Scientist: The target is an archaeal CBS domain-containing protein: MQIKDIMCDDVVSVSPDASVKEAAKKMRDGNCGTVAVIEDGRLVGMLNDRQIAVNVVAGGRNPSRVQVGEVMSKRLVTSTPEMDIIDAAKIMGKHHFRRLPVVDREHHLRGIVSICDLSRPLKEYTDSVLDELIRERPTRPARFGESQTMPQWMFA

The starting design is an 86-residue minibinder: HHHHHQEERARILERLIELLVVLLQLIKMIRDDDDSDQFRKKMKYLKSLIKRVMVEVKRMFERSGGSPESRRRFEKFMKKLEEAAQ

Structure prediction before any mutation:
Amino acid sequence: MQIKDIMCDDVVSVSPDASVKEAAKKMRDGNCGTVAVIEDGRLVGMLNDRQIAVNVVAGGRNPSRVQVGEVMSKRLVTSTPEMDIIDAAKIMGKHHFRRLPVVDREHHLRGIVSICDLSRPLKEYTDSVLDELIRERPTRPARFGESQTMPQWMFA
Amino acid sequence: HHHHHQEERARILERLIELLVVLLQLIKMIRDDDDSDQFRKKMKYLKSLIKRVMVEVKRMFERSGGSPESRRRFEKFMKKLEEAAQ
């Protein structure tokens, strides 16, 4: 199962030249806590409501005068439409990302995957792995850990 | 080819353990969200998925007949996972 099969392609976005106030209005009107920052069709940043609260409001800055480009996250971890959903889940788990942007080879935004969007695809992946296990049931038990490199978790 | 079957079972076990780690990481992130019905349902769904995978991992390990030391390490690991899934 690939990310393109489950991603949301209707993404709320703003320009890096937009004010933080405009971004907050888009979050309010779109009922979302995150907006993509797009310039010439390309993903150049991400901005969430926590960043606005912490870096603008708590900083005593005027949201009408602060540009999105000044406070947005610029170092992005992204995915592709062709990426397998388990690999996307690993990325989100490792980096503690609740949302993962999906970009093409030209770095144009194609969609977003949220952590909540993964539950059904992860069940389908789980079912697939368990079906393989049923097909691979031996007539005689396999000896786990015998004559092989033991997995890392066995030593913790 | 029975050698092929043993190799596939080891591969399946690795995938199941990786899946458990991923699911537990995701559960921690959802737990810090609000109490909406949508998130509550997703949380319950992921927890039931964890329990299903843990049952199969336990069955595979018990059938392997590992040493007492590896069995104790496995049980410690599984206990940590069960606590995290609560």

Where do they meet?

Colleague: The binder's first two helices lie along a helical stretch of the target, from Ile115 to Glu136. Helix 1 also reaches target Lys90, Gly93 and the loop from His96 to Arg98, while helix 3 meets the target's tail around Trp153. All structures and binding effects here are computed from modelled interfaces, not measured.

Scientist: Call the best design so far the template. In the first round, does Leu16Met make it a weaker binder?

Colleague: Yes, it is predicted to be weaker, so leucine stays. Leu16, in helix 1, rests on target Val129 and Leu130. Methionine keeps Val129 but trades Leu130 for Leu133. Both side chains are hydrophobic, so the branched, less flexible leucine may simply fit this patch better.

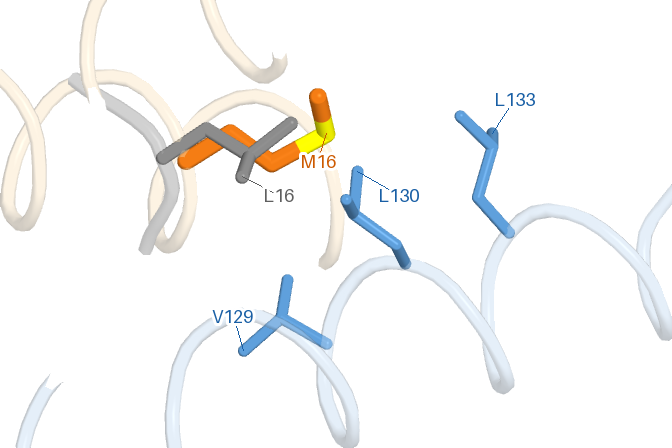
Leu16Met beside target Val129, Leu130 and Leu133, with the old side chain gray, the new one orange and target residues blue. Dashes in these pictures mark polar contacts in a single prediction; the description keeps to bonds found in a majority of the models.

Scientist: How would you sort Arg15Lys/Gln25Asp/Met29Ile/Phe74Tyr: stronger, weaker or no change?

Colleague: Stronger in the prediction, and it becomes the template. In helix 1, Lys15 preserves the contact with target Val129 and the salt bridge to Glu132, and Asp25 stays against target Gly93. Ile29 keeps target His96 and Ile115, leaves Phe97, and packs against Arg98 where methionine made a backbone hydrogen bond. In helix 3, Tyr74 gives up a marginal contact with target Trp153. The pose shifts, and no single mutation can take the credit.

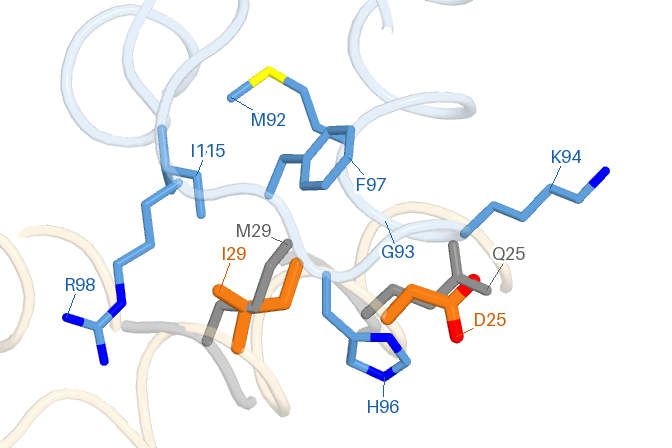
Met29Ile and Gln25Asp with target Gly93, His96, Phe97, Arg98 and Ile115.

Scientist: Will the target be bound less tightly after Arg73Gln?

Colleague: No, tighter binding is predicted, and the mutation is carried forward. Arg73, in helix 3, touches target Phe155, whereas glutamine has no lasting partner. The binder resettles, bringing its Leu16 onto target Leu133 and its Met60 and Arg63 onto target Arg137, while its Arg59 no longer crowds that positive charge. The benefit may therefore be indirect.

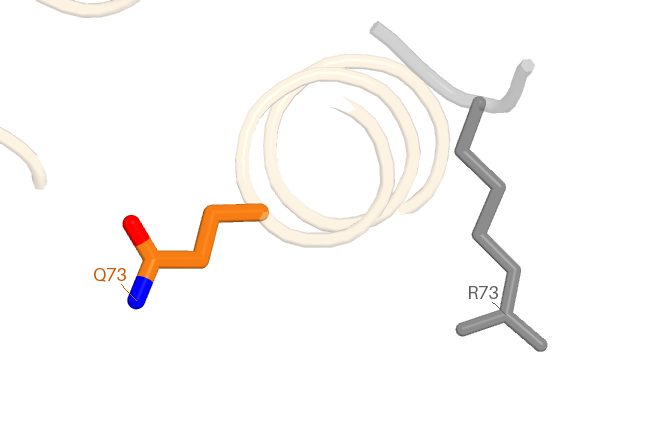
Arg73Gln, with the old binder laid onto the new pose.

Scientist: Is the Ser70Arg variant predicted to bind more strongly?

Colleague: No, it is predicted to bind more weakly, so serine remains. Neither residue at this helix 3 position holds a contact with the target, and the contacts do not explain the loss.

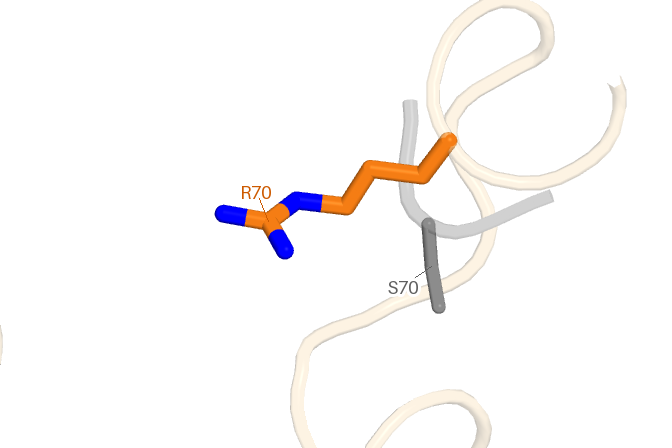
Ser70Arg, with the old binder superimposed on the new pose.

Scientist: Is Glu8Arg/Leu49Asn/Arg63Lys/Gly66Ile a better binder than the template?

Colleague: No, it is modelled as far poorer and is dropped. Arg8, in helix 1, adds a salt bridge to its target neighbour Glu136. In helix 2, Asn49 exchanges packing on target Leu122 and Lys123 for a hydrogen bond to Thr126, and Lys63 only grazes target Arg137, where arginine packed. In the following loop, Ile66 loses glycine's faint contact with target Phe144. The pose shifts, and binder Leu16 and Met60 leave target Leu133 and Arg137, respectively. Lost packing may outweigh the new polar bonds, though the mutations cannot be judged separately.

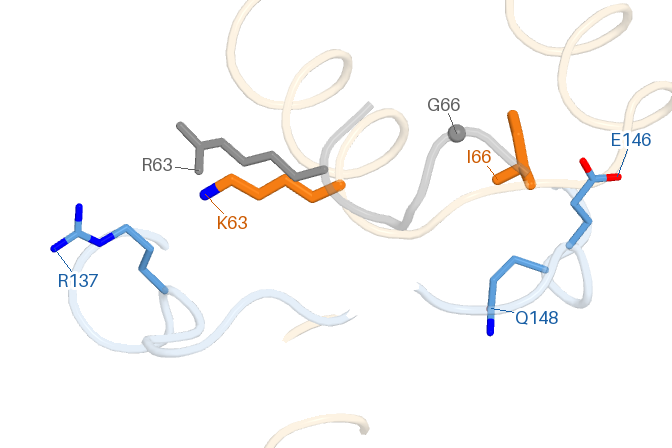
Arg63Lys and Gly66Ile with target Arg137, Glu146 and Gln148, the old binder laid onto the new pose.

Scientist: Describe how Leu49Pro binds compared with the template.

Colleague: Predicted binding is about the same, so the template stands. Proline keeps target Lys123 and swaps Leu122 for Thr126. Helix 1 contacts rearrange too: Leu19 gains target Ile86 and Val129, while Lys15 loses its salt bridge. Proline usually strains a helix, but gains and losses may balance here.

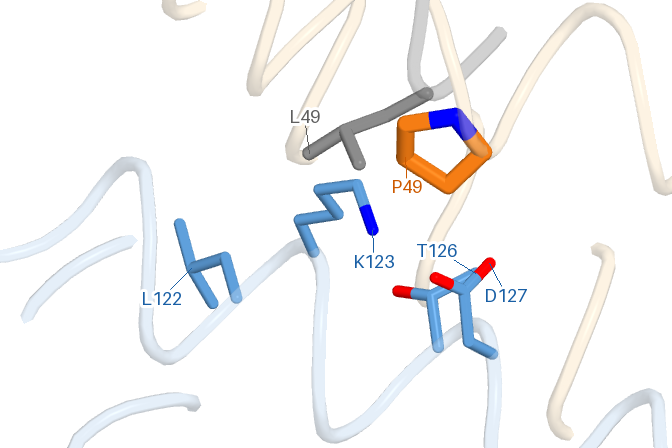
Leu49Pro among target Leu122, Lys123, Thr126 and Asp127.

Scientist: Does Ile12Val/Asp35Arg/Lys42Thr/Leu49Asn weaken binding?

Colleague: No, it is predicted to strengthen it, giving a new template. Val12, in helix 1, keeps target Glu132 and Leu133 but no longer reaches Glu136. Loop position 35 has no steady partner either way. In helix 2, Thr42 gives up lysine's hydrogen bond to target Ser119, keeps Cys116 and adds Ile115. Asn49 replaces leucine's packing with hydrogen bonds to target Thr126 and the Leu122 backbone, a job its amide suits. As the pose shifts, binder Leu23 gains target Leu122 and binder Leu46 gains target Ser119. Leu49Asn also appears in a much poorer combination, so the gain belongs to the set.

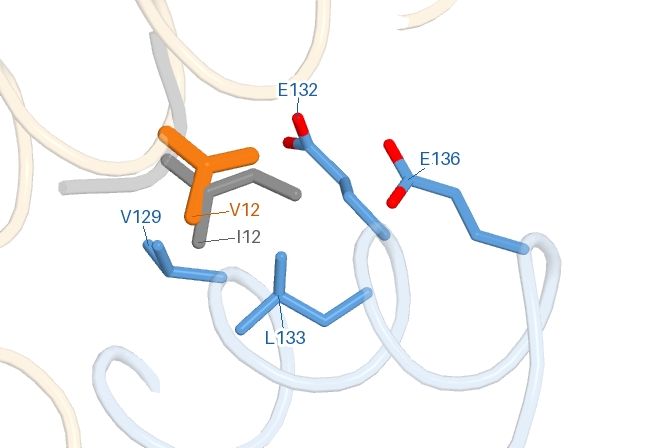
Ile12Val beside target Val129, Glu132, Leu133 and Glu136.

Scientist: Will the target be held less tightly after Glu8Pro/Leu16Pro/Lys47Arg/Glu62Met?

Colleague: Yes, less tightly by prediction, and none of these is kept. Pro8 removes a negative charge near target Glu132 and Glu136 but makes no contact itself. Pro16 keeps target Val129 and moves from Leu130 to Leu133. Positions 47 and 62, in helix 2, stay off the interface. Proline lacks the backbone hydrogen a helix needs, so two of them may distort helix 1. The pose does shift, and binder Leu23 and Leu46 lose their recent contacts.

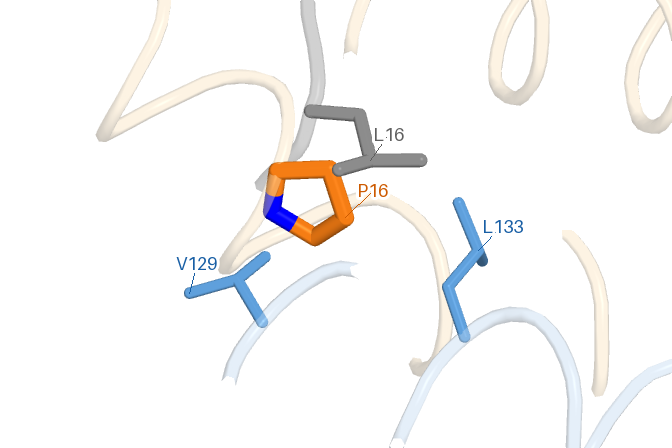
Leu16Pro with target Val129 and Leu133, the old binder laid onto the new pose.

Scientist: Is Lys15Met/Ile29Gln/Lys47Val/Glu56Val predicted to bind more strongly?

Colleague: No, the prediction is far weaker, so the template is unchanged. Met15 loses target Val129 and the salt bridge to Glu132, merely brushing Ile86. Gln29 skims target Gly93 and His96, where isoleucine sat against His96, Arg98 and Ile115. Position 47 still has no partner, and Val56, in helix 2, retains target Leu130. Loosening two separate points along helix 1 is a plausible cause.

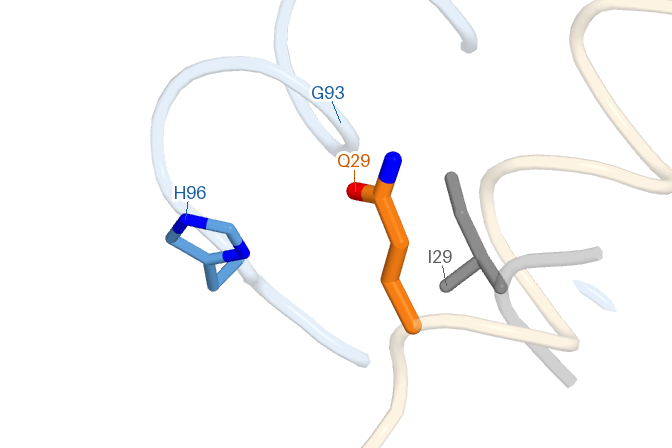
Ile29Gln with target Gly93 and His96, the old binder superimposed on the new pose.

Scientist: Is the Ile29Asp/Arg31Ser/Thr42Ser/Leu81Asp version better than the template?

Colleague: No, it is computed to be a much poorer binder and is set aside. Asp29 retains only target His96, and Ser42, lacking threonine's methyl group, retains only target Cys116. Both thus let go of target Ile115, and the binder adopts a different pose. Positions 31, in helix 1, and 81, in helix 3, have no steady target contact before or after, although replacing a leucine with a charge might unsettle the binder's own fold.

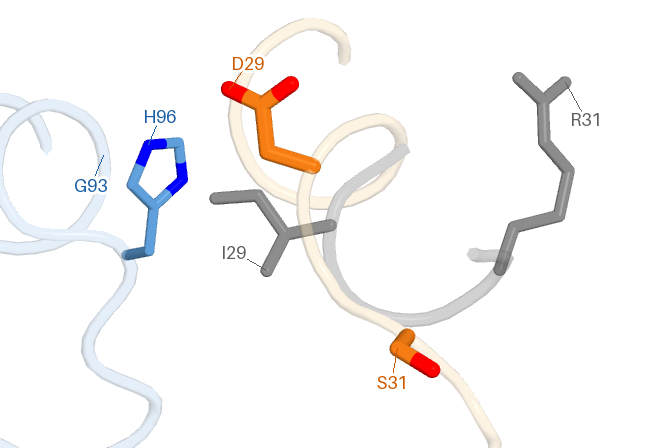
Ile29Asp and Arg31Ser with target Gly93 and His96, the old binder laid onto the new pose.

Scientist: How does Asp25Leu compare with the template?

Colleague: It binds more weakly in the model, so aspartate stays. Both residues lie against target Gly93, and that contact alone does not explain the difference. The pose shifts, binder Val22 leaves target Ala89, and binder Arg52 approaches the like charge of target Lys123. The bulkier leucine may seat helix 1 less well.

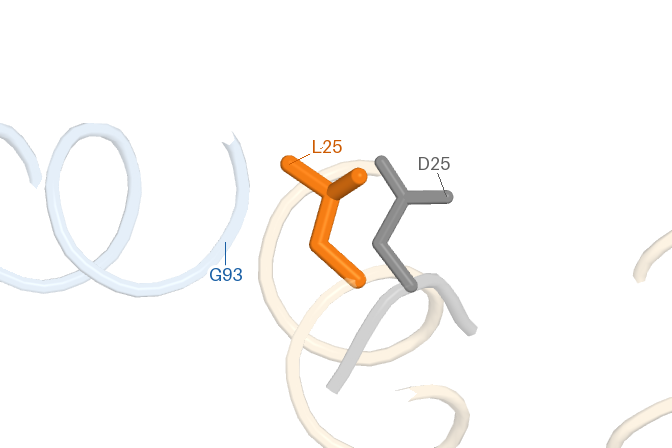
Asp25Leu beside target Gly93, with the old binder laid onto the new pose.

Scientist: Which bin does Lys51Met fall into: stronger, weaker or no change?

Colleague: Essentially no change is predicted, and the template keeps lysine. Lys51, in helix 2, has no regular partner, while methionine reaches Met150 and Phe155 in the target's tail. That hydrophobic pairing looks sensible, but an added contact need not improve a design.

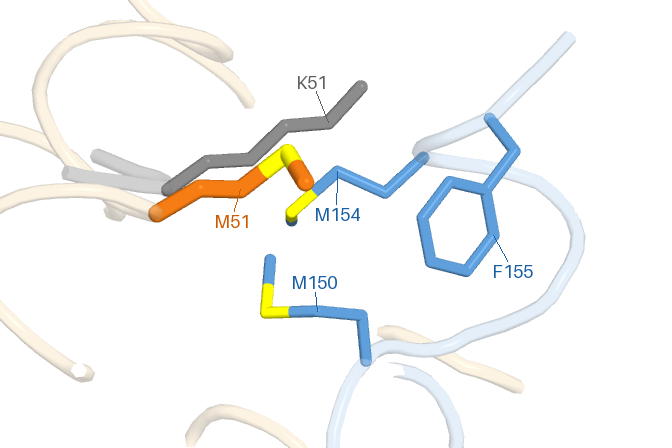
Lys51Met with target Met150, Met154 and Phe155.

Scientist: Does Lys15Ser/Gln38Leu/Arg52Ser/Arg63Ser make a weaker binder?

Colleague: Yes, it is predicted to be far weaker and is discarded. Ser15 loses target Val129 and the bridge to Glu132. In helix 2, Ser52 loses the bridge to target Asp127, and Leu38 leaves target Cys116 for glancing contacts with Arg120 and Lys123. Ser63 removes a like charge near target Arg137, apparently without compensating. The pose is different, which suggests that the salt bridges help align the binder, though this round isolates neither.

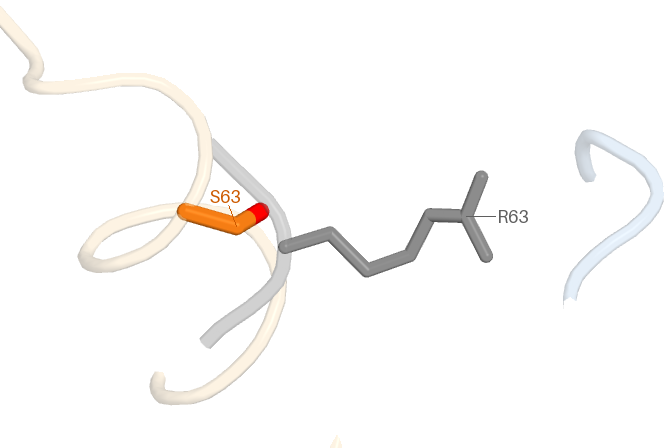
Arg63Ser, with the old binder superimposed on the new pose.

Scientist: Will the target be bound less tightly after Tyr45Thr?

Colleague: Yes, looser binding is expected, so tyrosine remains. Tyr45, in helix 2, lies against target Ser119 and hydrogen-bonds to Arg120. Threonine does neither, touching target Lys123 in a different pose. It is probably too short to cover the surface and place a hydroxyl as tyrosine does.

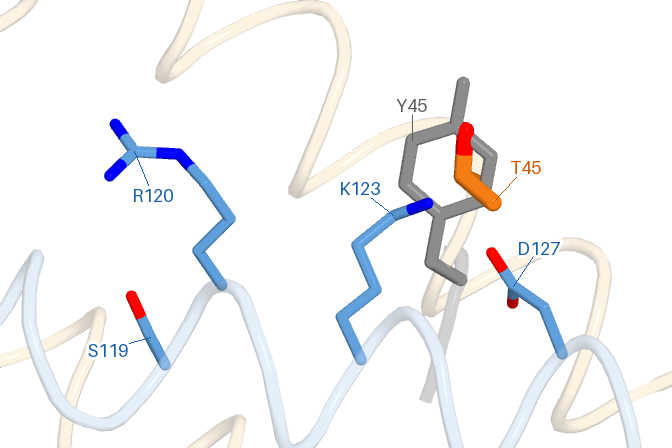
Tyr45Thr among target Ser119, Arg120, Lys123 and Asp127.

Scientist: Is Ile29Val/Asn49Asp/Val53Glu/Leu81Phe predicted to bind more strongly?

Colleague: No, predicted binding is far weaker, and the template stands. Val29 keeps target His96 and Ile115 but loses Arg98. Asp49 touches target Lys123 and forfeits asparagine's hydrogen bonds, as a carboxylate cannot donate them. In helix 2, Glu53 leaves target Thr126 for Leu130 and bridges to Lys123, but sits near the negative Asp127. Position 81 stays out of contact. The pose shifts and binder Lys15 loses its salt bridge, so several effects may add up.

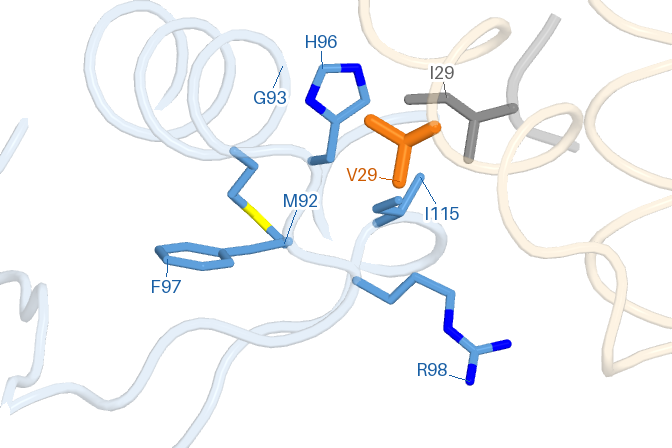
Ile29Val with target Met92, Gly93, His96, Phe97, Arg98 and Ile115.

Scientist: Is Ile30Leu/Asn49Leu/Met60Leu/Ala85Phe a better binder than the template?

Colleague: No, they are predicted to be on par, so the template is retained. Leu30, in helix 1, preserves the contact with target Ile115, and Leu60, in helix 2, that with target Leu133. Leu49 replaces hydrogen bonds with packing against target Leu122, Lys123 and Thr126. Phe85, in helix 3, reaches target Trp153, which alanine does not. The pose shifts, and the exchanges seem to even out.

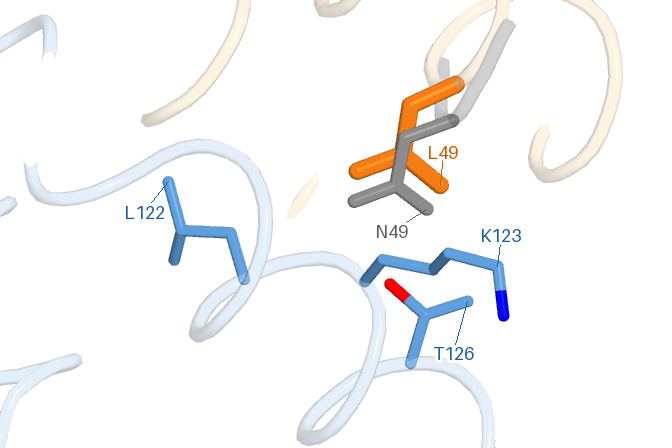
Asn49Leu beside target Leu122, Lys123 and Thr126.

Scientist: Which design is best overall?

Colleague: The template from round seven, which is predicted to bind far better than the start. It carries Ile12Val/Arg15Lys/Gln25Asp/Met29Ile/Asp35Arg/Lys42Thr/Leu49Asn/Arg73Gln/Phe74Tyr.

Its sequence is: HHHHHQEERARVLEKLIELLVVLLDLIKIIRDDDRSDQFRKTMKYLKSNIKRVMVEVKRMFERSGGSPESRRQYEKFMKKLEEAAQ

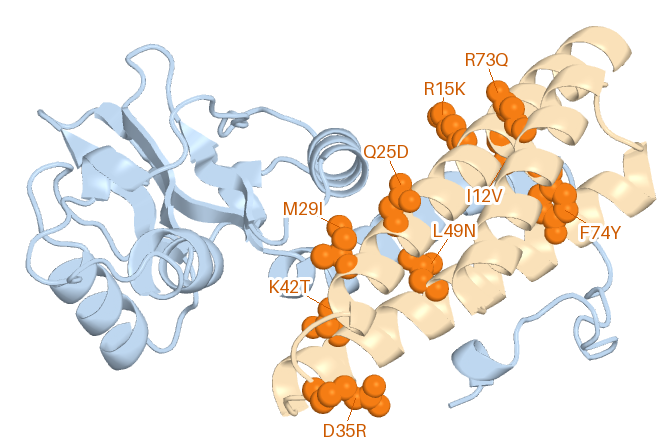
The whole final complex, with the target pale blue, the binder pale orange and side chains that differ from the start as orange spheres.

Scientist: What does this target want from a binder?

Colleague: The predictions favor two helices presenting a largely hydrophobic face. On the binder, that means leucine at 16 against target Val129 and Leu130, supported by Val12, Leu19, Val22 and Leu23. Binder Leu26, Ile29, Ile30 and Thr42 gather around target Ile115, with Ile29 also reaching target His96 and Arg98. Single mutations favor leucine over methionine at 16, aspartate over leucine at 25, tyrosine over threonine at 45 and, away from the interface, serine at 70 and glutamine at 73 over arginine.

Around that face, the favored design pairs charges: binder Lys15, Glu18, Asp33 and Arg52 meet target Glu132, Lys90, Arg98 and Asp127, respectively. Position 49 appears to accept either asparagine's hydrogen bonds or leucine's packing.

The predictions argue against polar replacements at 29, stripping the positive charges at 15 and 52, prolines in helix 1, and acidic residues at 49 and 53, although each of those warnings rests on combined mutations. Extra hydrophobic contacts with the target's tail bring no clear predicted gain.